# Nanobody substitutions at a helical site on a Methanolobus UPF0292 protein

Target, UPF0292 protein SAMN04488696_1258 from Methanolobus: MQRKRQYSKRSLKAPLEVYQKRLEMVEELLDQLQELIKQDAIIVVEGKRDVAALNSLGLDGDFRLATHHSLINFSEGLAGTGRDIVILTDWDRRGNLLASKLVENLHSLGTDPETRIRDLMVSLVQKEIKDVESLPGYVRKLREITKANDATDLL

Starting nanobody (VHH): DVQLVESGGGSVQAGGSLRLSCAASGRTYDIGAMAWFRQAPGKEREFVVAIRPSSRRTSYADSVKGRFTISVDNAKDTVYLQMNSLKPEDTAVYYCAAGQILTGKESLYNYWGLGTQVTVSS

Backbone model:
Amino acid sequence: MQRKRQYSKRSLKAPLEVYQKRLEMVEELLDQLQELIKQDAIIVVEGKRDVAALNSLGLDGDFRLATHHSLINFSEGLAGTGRDIVILTDWDRRGNLLASKLVENLHSLGTDPETRIRDLMVSLVQKEIKDVESLPGYVRKLREITKANDATDLL
Amino acid sequence: DVQLVESGGGSVQAGGSLRLSCAASGRTYDIGAMAWFRQAPGKEREFVVAIRPSSRRTSYADSVKGRFTISVDNAKDTVYLQMNSLKPEDTAVYYCAAGQILTGKESLYNYWGLGTQVTVSS
Repeated sequence: MQRKRQYSKRSLKAPLEVYQKRLEMVEELLDQLQELIKQDAIIVVEGKRDVAALNSLGLDGDFRLATHHSLINFSEGLAGTGRDIVILTDWDRRGNLLASKLVENLHSLGTDPETRIRDLMVSLVQKEIKDVESLPGYVRKLREITKANDATDLL
Repeated sequence: DVQLVESGGGSVQAGGSLRLSCAASGRTYDIGAMAWFRQAPGKEREFVVAIRPSSRRTSYADSVKGRFTISVDNAKDTVYLQMNSLKPEDTAVYYCAAGQILTGKESLYNYWGLGTQVTVSS
């Protein structure tokens, strides 16, 4: 039995190794996002709460808020920068549609946005959360689960 | 808040070894990465090594590769720095830092320890 933040193996819906791997992959994607930010990429999100969530995960870059009205004008502004564009909208129905329209618009403007990070993040977390705003809470949950049940790293 | 406490510093002869520890306490679920930085007298603080406790992925400064090894005990929220083949230029105050991103960039670490002195005499 672990300490006071107690996740026993019996209370988990999957083997501990699944949560460990998910945490590793999510954190790797955060590191890849930071590398793109360092290279002056624009990160497209839906709202200010998404920016705050990414800030709490240590990501501070040029965040742009997508809007459904004037989406083509928004896309033209992005393409006009000549910078790498990372799409990181929510993965509920509306967020998926917004991502689709942004990709379509940017492609028509000769710009190929970065979508792999979003696609991988969605595949890892979509059963538990539907939006960027929820990422910090979910990452904390994964850290609690994996630390409470982690084997000691003996040297 | 997160508190970081370093220990294990001291004096050794060149070629010797030391093992530093950094124990984290408080809101440790806010820690995604831990690092060691060092500052020699009259010099700017420089990156030494970082680790992601979850994956144990690491990043080392070139000056310490092959001589220093970072590890973590996640049950104790503690990282260790094994320093072998120590040189006089390794003399510095060693600081533990914690943040969210695995990086060598000092400004991305939110929490800092008070440091522990390492002295390597020739």

The site is a mostly helical surface with an acidic stretch (target E24, E27, E28 and D31), a largely nonpolar patch (target L30, L57, G58 and L59) and a basic stretch (target R140, R143 and K147). In the starting design, these face CDR2, CDR3 and CDR1 respectively. All structures and binding effects here are computed, not measured, and may be mistaken.

Numbering is sequential along each chain and follows no antibody scheme. Target residues are always identified as such, and all others belong to the nanobody. Each variant is built on and compared with the working design, the best so far, which is initially the starting nanobody.

## 1. I31V, S54M, S55R

With I31V, S54M and S55R, predicted affinity falls sharply. In the working design, S54 rests against target L23 and hydrogen-bonds to target E27, S55 lies against target E24, and I31 only grazes target R143. The variant has no reliable placement. Long side chains may not fit where the serines sit, though their effect cannot be separated from that of I31V.

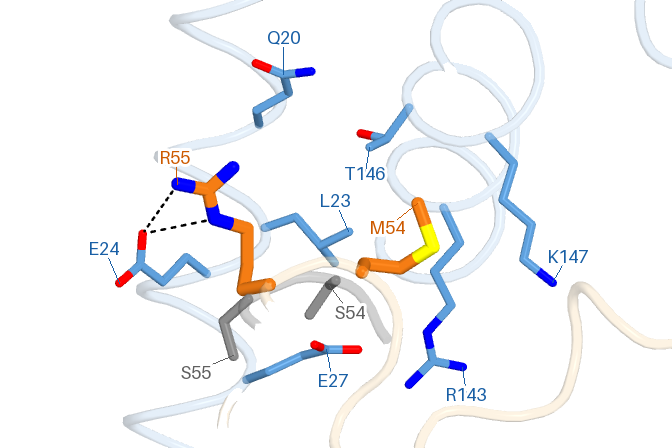
S54M and S55R near target L23, E24 and E27, with old side chains gray, new ones orange and target residues blue. In every panel, a dashed line is a polar contact in that particular model; a bond that most other predictions lack is treated as absent in the text.

## 2. R52N, R56N, L102K

The variant carrying R52N, R56N and L102K is far inferior by the score. R52 in CDR2 forms salt bridges with target E27 and D31, which a short, neutral asparagine cannot reproduce. The nanobody adopts a different pose, where neither asparagine holds a contact and the backbone at 102 bonds to target Q32 instead of target D31.

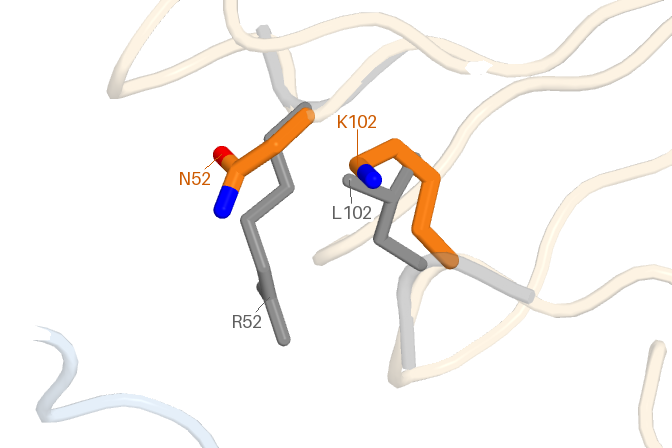
R52N and L102K, with the old binder laid onto the new pose and no target residue near enough to draw.

## 3. G26M, Y29R, L108K

Together, G26M, Y29R and L108K are expected to reduce affinity greatly. Y29 ordinarily lies against target R140 and E144, L108 touches target Q34, and G26 has no lasting contact. The variant cannot be placed with confidence. An arginine at 29 may be repelled by the target's basic stretch.

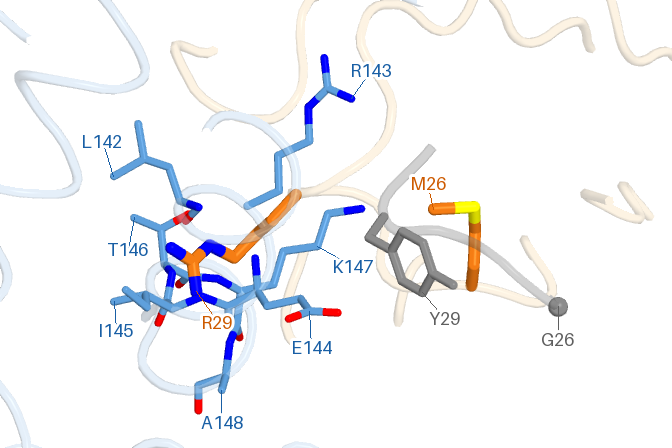
Y29R and G26M, overlaid on the earlier pose, near target R143, E144 and K147.

## 4. Y29L, R52I, L102V

Predicted affinity falls steeply with Y29L, R52I and L102V. No dependable pose emerges. Isoleucine cannot replace the salt bridges from R52 to target E27 and D31, and leucine changes the packing against target R140 and E144. L102 bonds to the target through its backbone, which valine could in principle still do.

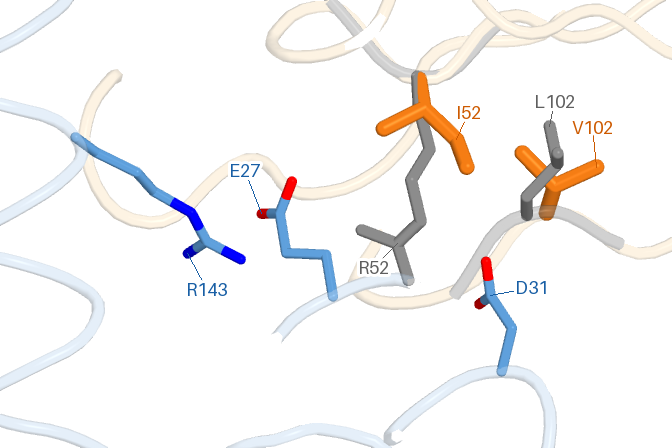
R52I and L102V on the earlier pose, beside target E27, D31 and R143.

## 5. Y29S, G32A, L102N

Combining Y29S, G32A and L102N gives a design that is much inferior by the score. Its position on the target is uncertain. Serine removes the ring lying against target R140 and E144, alanine adds a methyl group where G32 skims target E27 and R143, and asparagine makes position 102 polar. This variant alone cannot show which change matters.

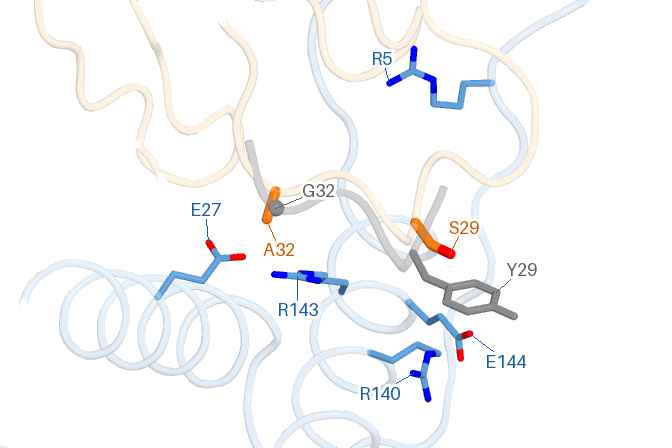
Y29S and G32A with target E27, R140, R143 and E144.

## 6. Y29R, I31L, R52I

A large fall in predicted affinity follows Y29R, I31L and R52I. The nanobody shifts to another pose, with I52 against target R116 and neither R29 nor L31 steadily engaged. Removing a positive charge opposite the acidic stretch while adding one opposite the basic stretch plausibly undermines the original orientation.

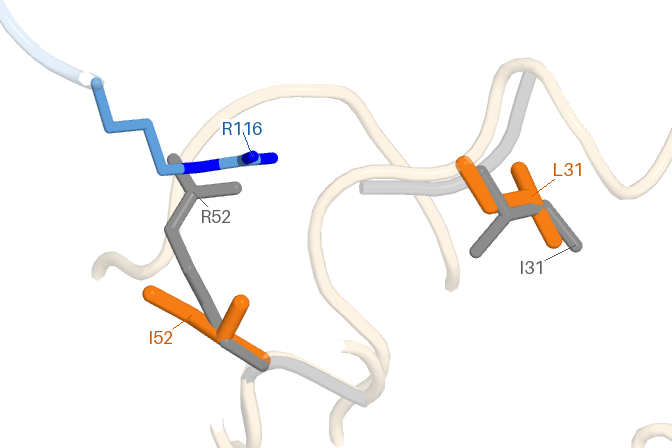
R52I and I31L near target R116, with the old binder superposed on the new pose.

## 7. T28Y, G32D, S54L

The substitutions T28Y, G32D and S54L are expected to reduce affinity substantially. The pose changes, and the hydrogen bonds from the T28 backbone to target K147 and from S54 to target E27 disappear. Little replaces them at these positions: Y28 and L54 find no steady partner, and D32 merely brushes target R116.

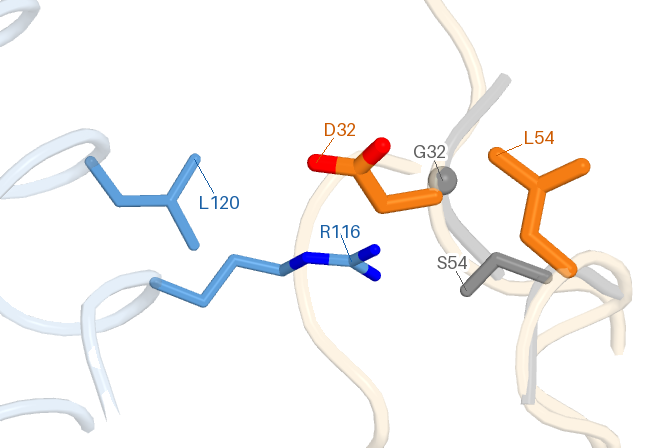
S54L and G32D near target R116 and L120, with the old binder laid onto the new pose.

## 8. Y29P, R52Q, L108R

By the score, the design with Y29P, R52Q and L108R is far inferior. It has no convincing pose. Proline may distort the part of CDR1 whose backbone bonds to target R143, while glutamine lacks the charge that pairs R52 with target E27 and D31. Arginine also replaces the nonpolar side chain touching target Q34.

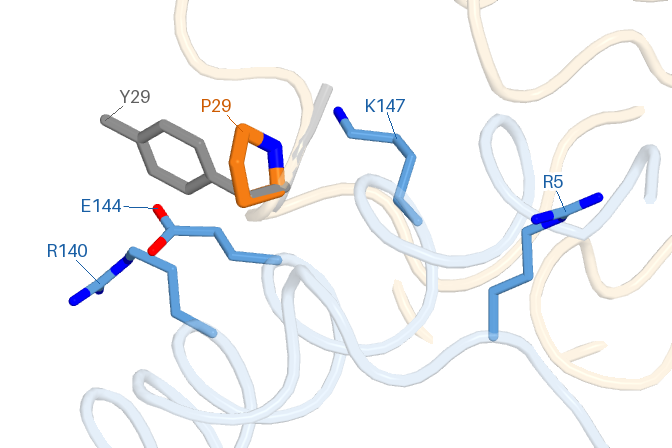
Y29P beside target R140, E144 and K147.

## 9. D30G, R56G, L102R

With D30G, R56G and L102R, predicted affinity falls a long way. Glycine at 30 gives up the salt bridge to target R140, and glycine at 56 loses a faint contact with target D150. R102 gains a salt bridge to target D31, and R52 and R57 gain packing on the acidic stretch.

However, I101 parts from target L30, S55 parts from target E24, and R52 loses its hydrogen bond to the backbone of target E27. The new charge pair apparently cannot make up for the combined losses.

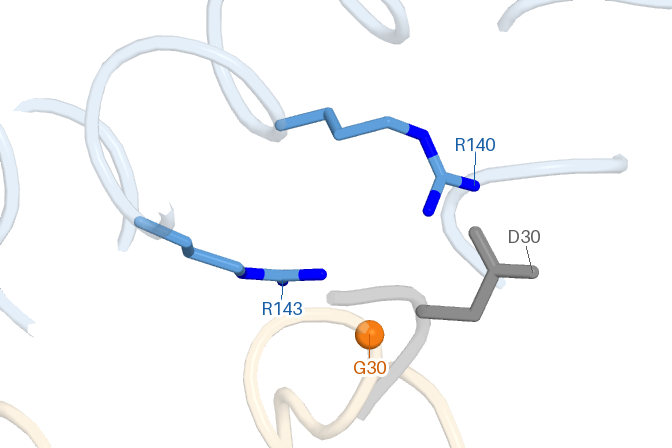
D30G next to target R140 and R143.

## 10. D30E, R52Y, S54H

Introducing D30E, R52Y and S54H is expected to reduce affinity severely. In the altered pose, Y52 leans on target R116, and E30 and H54 have no persistent contacts. Although glutamate keeps the charge at 30, the salt bridge to target R140 is gone, possibly because the CDR2 changes release the loop from target E27 and move the whole nanobody.

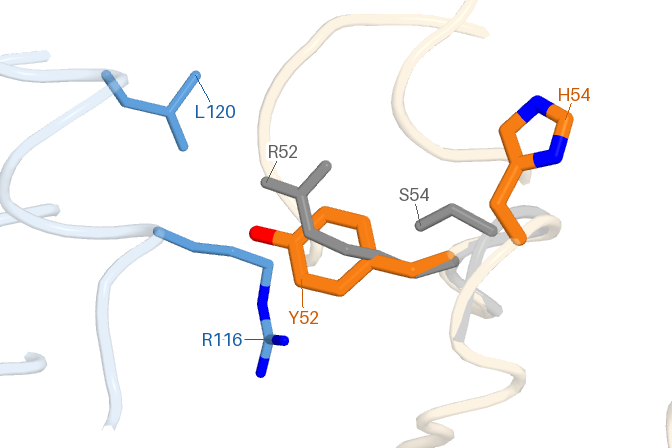
R52Y and S54H near target R116 and L120, with the old binder aligned to the new pose.

## 11. Y29H, S55K, R56K

Y29H, S55K and R56K make the design greatly inferior by the score. The nanobody again sits differently. H29 lacks the tyrosine's contacts with target R140, R143 and E144, K56 has no stable partner, and position 55 leaves target E24 for a salt bridge with target D112. A lysine introduced beside one acidic residue need not end up pairing with it.

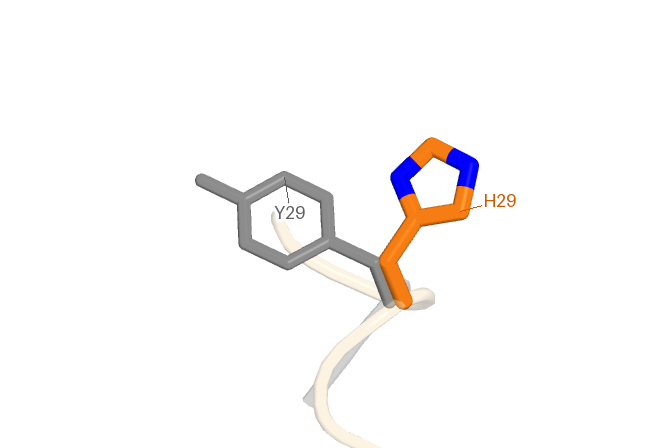
Y29H, with the old binder laid onto the new pose and no target residue within drawing range.

## 12. Y29I, R52P, L108E

Predicted affinity falls heavily under Y29I, R52P and L108E. No binding mode is well supported. Proline removes the charge facing target E27 and D31 and may also bend CDR2. The other substitutions replace side chains that touch target R140, E144 and Q34, so all three loops are affected at once.

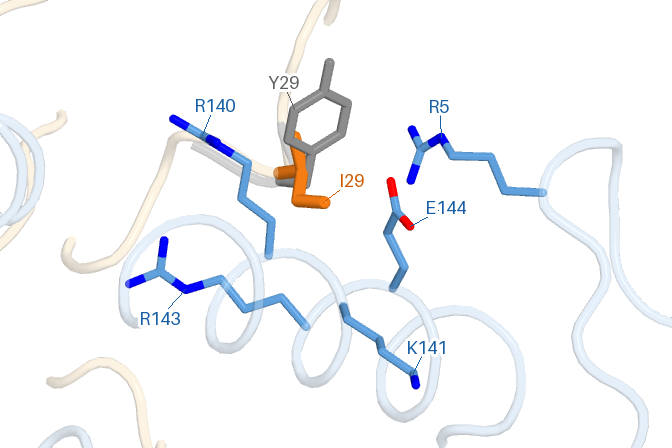
Y29I on the earlier pose, among target R140, R143 and E144.

## 13. R52S, S55Y, I101Q

The combination of R52S, S55Y and I101Q is expected to reduce affinity considerably. In the working design, I101 nestles among target L30, Q34, G58 and L59, where a polar glutamine is probably a poorer match. The variant also lacks the R52 charge and adds bulk at the position facing target E24. Its pose is unresolved, so these explanations remain inferences.

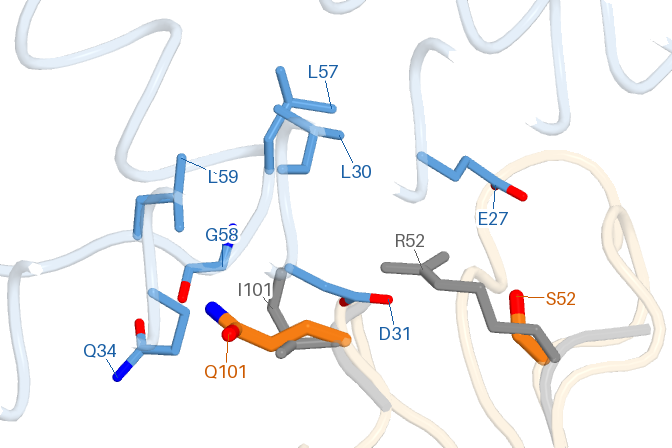
I101Q and R52S on the earlier pose, with target E27, L30, D31, Q34 and L59.

## 14. G32Y, R56K, Q100N

With G32Y, R56K and Q100N, the nanobody is far inferior by the score. No trustworthy pose results. Q100 ordinarily touches target L57 and G58 and hydrogen-bonds to target R143. Asparagine keeps its amide, and lysine keeps the charge at 56, so the most drastic change is a tyrosine ring at 32, which may crowd target E27 and R143.

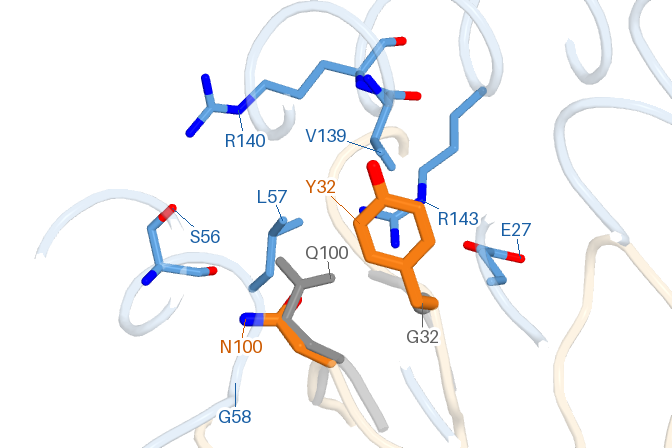
Q100N and G32Y overlaid on the earlier pose, near target E27, L57, G58 and R143.

## 15. G32D, R57N, L108T

G32D, R57N and L108T bring a steep fall in predicted affinity. The variant has no clear placement. Asparagine cannot keep the R57 salt bridge to target E28, and threonine offers target Q34 less surface than leucine does. Aspartate at 32 could be both cramped and repelled by target E27.

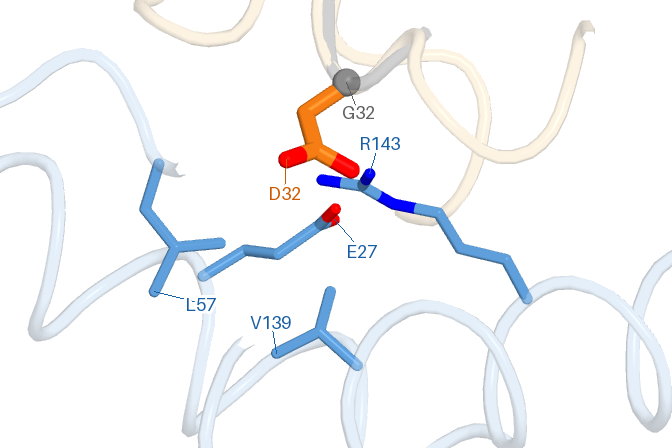
G32D on the earlier pose, with target E27, L57, V139 and R143.

## 16. S54R, R56Y, R57Y

Changing CDR2 through S54R, R56Y and R57Y is expected to reduce affinity sharply. The variant lacks both the small hydroxyl group that bonds to target E27 and the charge that pairs with target E28, and its pose is uncertain. R56 only skims target D150, so its replacement seems a less likely cause.

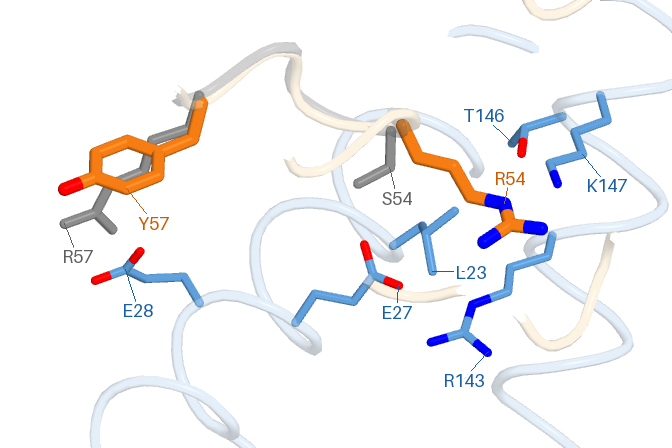
S54R and R57Y on the earlier pose, beside target L23, E27 and E28.

## 17. Y29S, Q100N, L102F

With Y29S, Q100N and L102F, predicted affinity rises. S29 keeps the packing against target R140 and E144 and the backbone bond to target R143, and its hydroxyl adds a hydrogen bond to target E144. N100 retains target L57 and R143 as partners and trades contact with target G58 for a hydrogen bond to the backbone of target S56. F102 preserves the backbone bond to target D31, while R52 loses its bond to the backbone of target E27.

The new hydrogen bonds may explain the gain, but no substitution is isolated. Y29S and Q100N also occur in variants 5 and 14 respectively, each beside a replacement of G32, which suggests that their companions drive those losses. This variant becomes the working design, with all three substitutions carried forward.

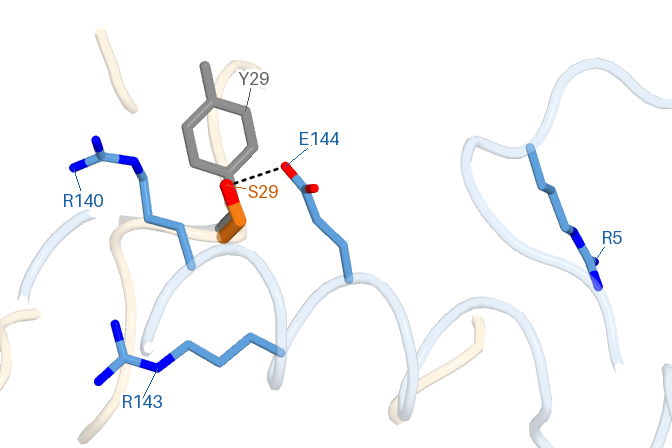
Y29S with target R140, R143 and E144.

## 18. A33V, P53L, N110Q

Adding A33V, P53L and N110Q yields a design superior by the score to variant 17. N110 in CDR3 has no steady contact, whereas the longer glutamine reaches the backbone of target S56 and hydrogen-bonds to it as N100 loses its own bond there. Positions 33 and 53 have no lasting target contact before or after.

This exchange of hydrogen bonds does not clearly explain the gain, and V33 or L53 might contribute by shaping the loops. All three substitutions enter the working design.

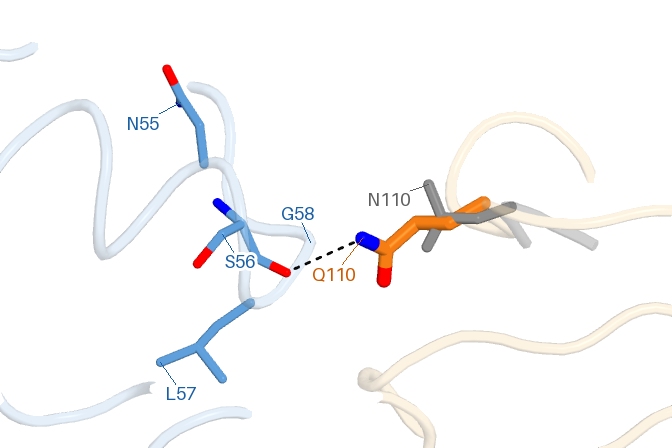
N110Q beside target N55, S56, L57 and G58.

## The resulting design

Variant 18 is the best overall and is far superior to the starting nanobody by the score. It carries Y29S, A33V, P53L, Q100N, L102F and N110Q, and its interface is predicted with confidence.

Final sequence: DVQLVESGGGSVQAGGSLRLSCAASGRTSDIGVMAWFRQAPGKEREFVVAIRLSSRRTSYADSVKGRFTISVDNAKDTVYLQMNSLKPEDTAVYYCAAGNIFTGKESLYQYWGLGTQVTVSS

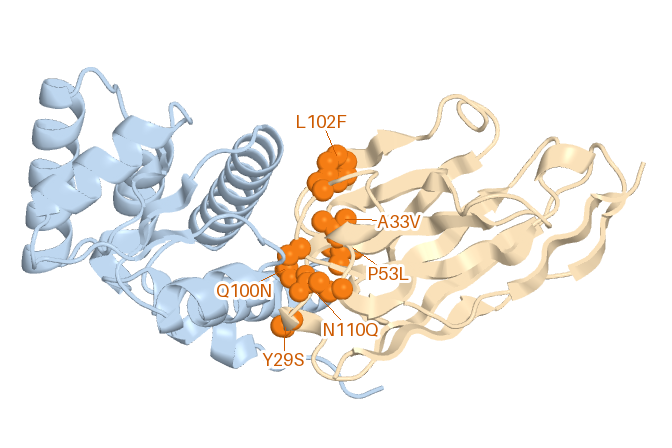
The whole final complex, with the target pale blue, the nanobody pale orange and side chains that differ from the start as orange spheres.

## What this target wants from a binder

The predictions favor charges that complement each side of the site: arginine at 52 for target E27 and D31, arginine at 57 for target E28, and aspartates at 30 and 77 for target R140 and K147 respectively. Between these regions, nonpolar I101 covers the patch around target L30 and L59, and L108 touches target Q34.

Small or polar residues suit the other close contacts. The favored design has serine at 29 against target R140 and E144, glycine at 32, and serines at 54 and 55 along target L23, E24 and E27. The amides of N100 and Q110 bond to target R143 and the backbone of target S56 respectively. Position 102 bonds through its backbone and accommodates phenylalanine.

Because substitutions always come in groups, the preference at any single position is an inference. Predicted affinity falls greatly in every variant that replaces R52, gives G32 a side chain, or enlarges S54 or S55. The predictions also discourage replacing D30 or R57 and making I101 or L108 polar or charged. They favor keeping the existing charge pairs and close fit over adding bulk or new charges.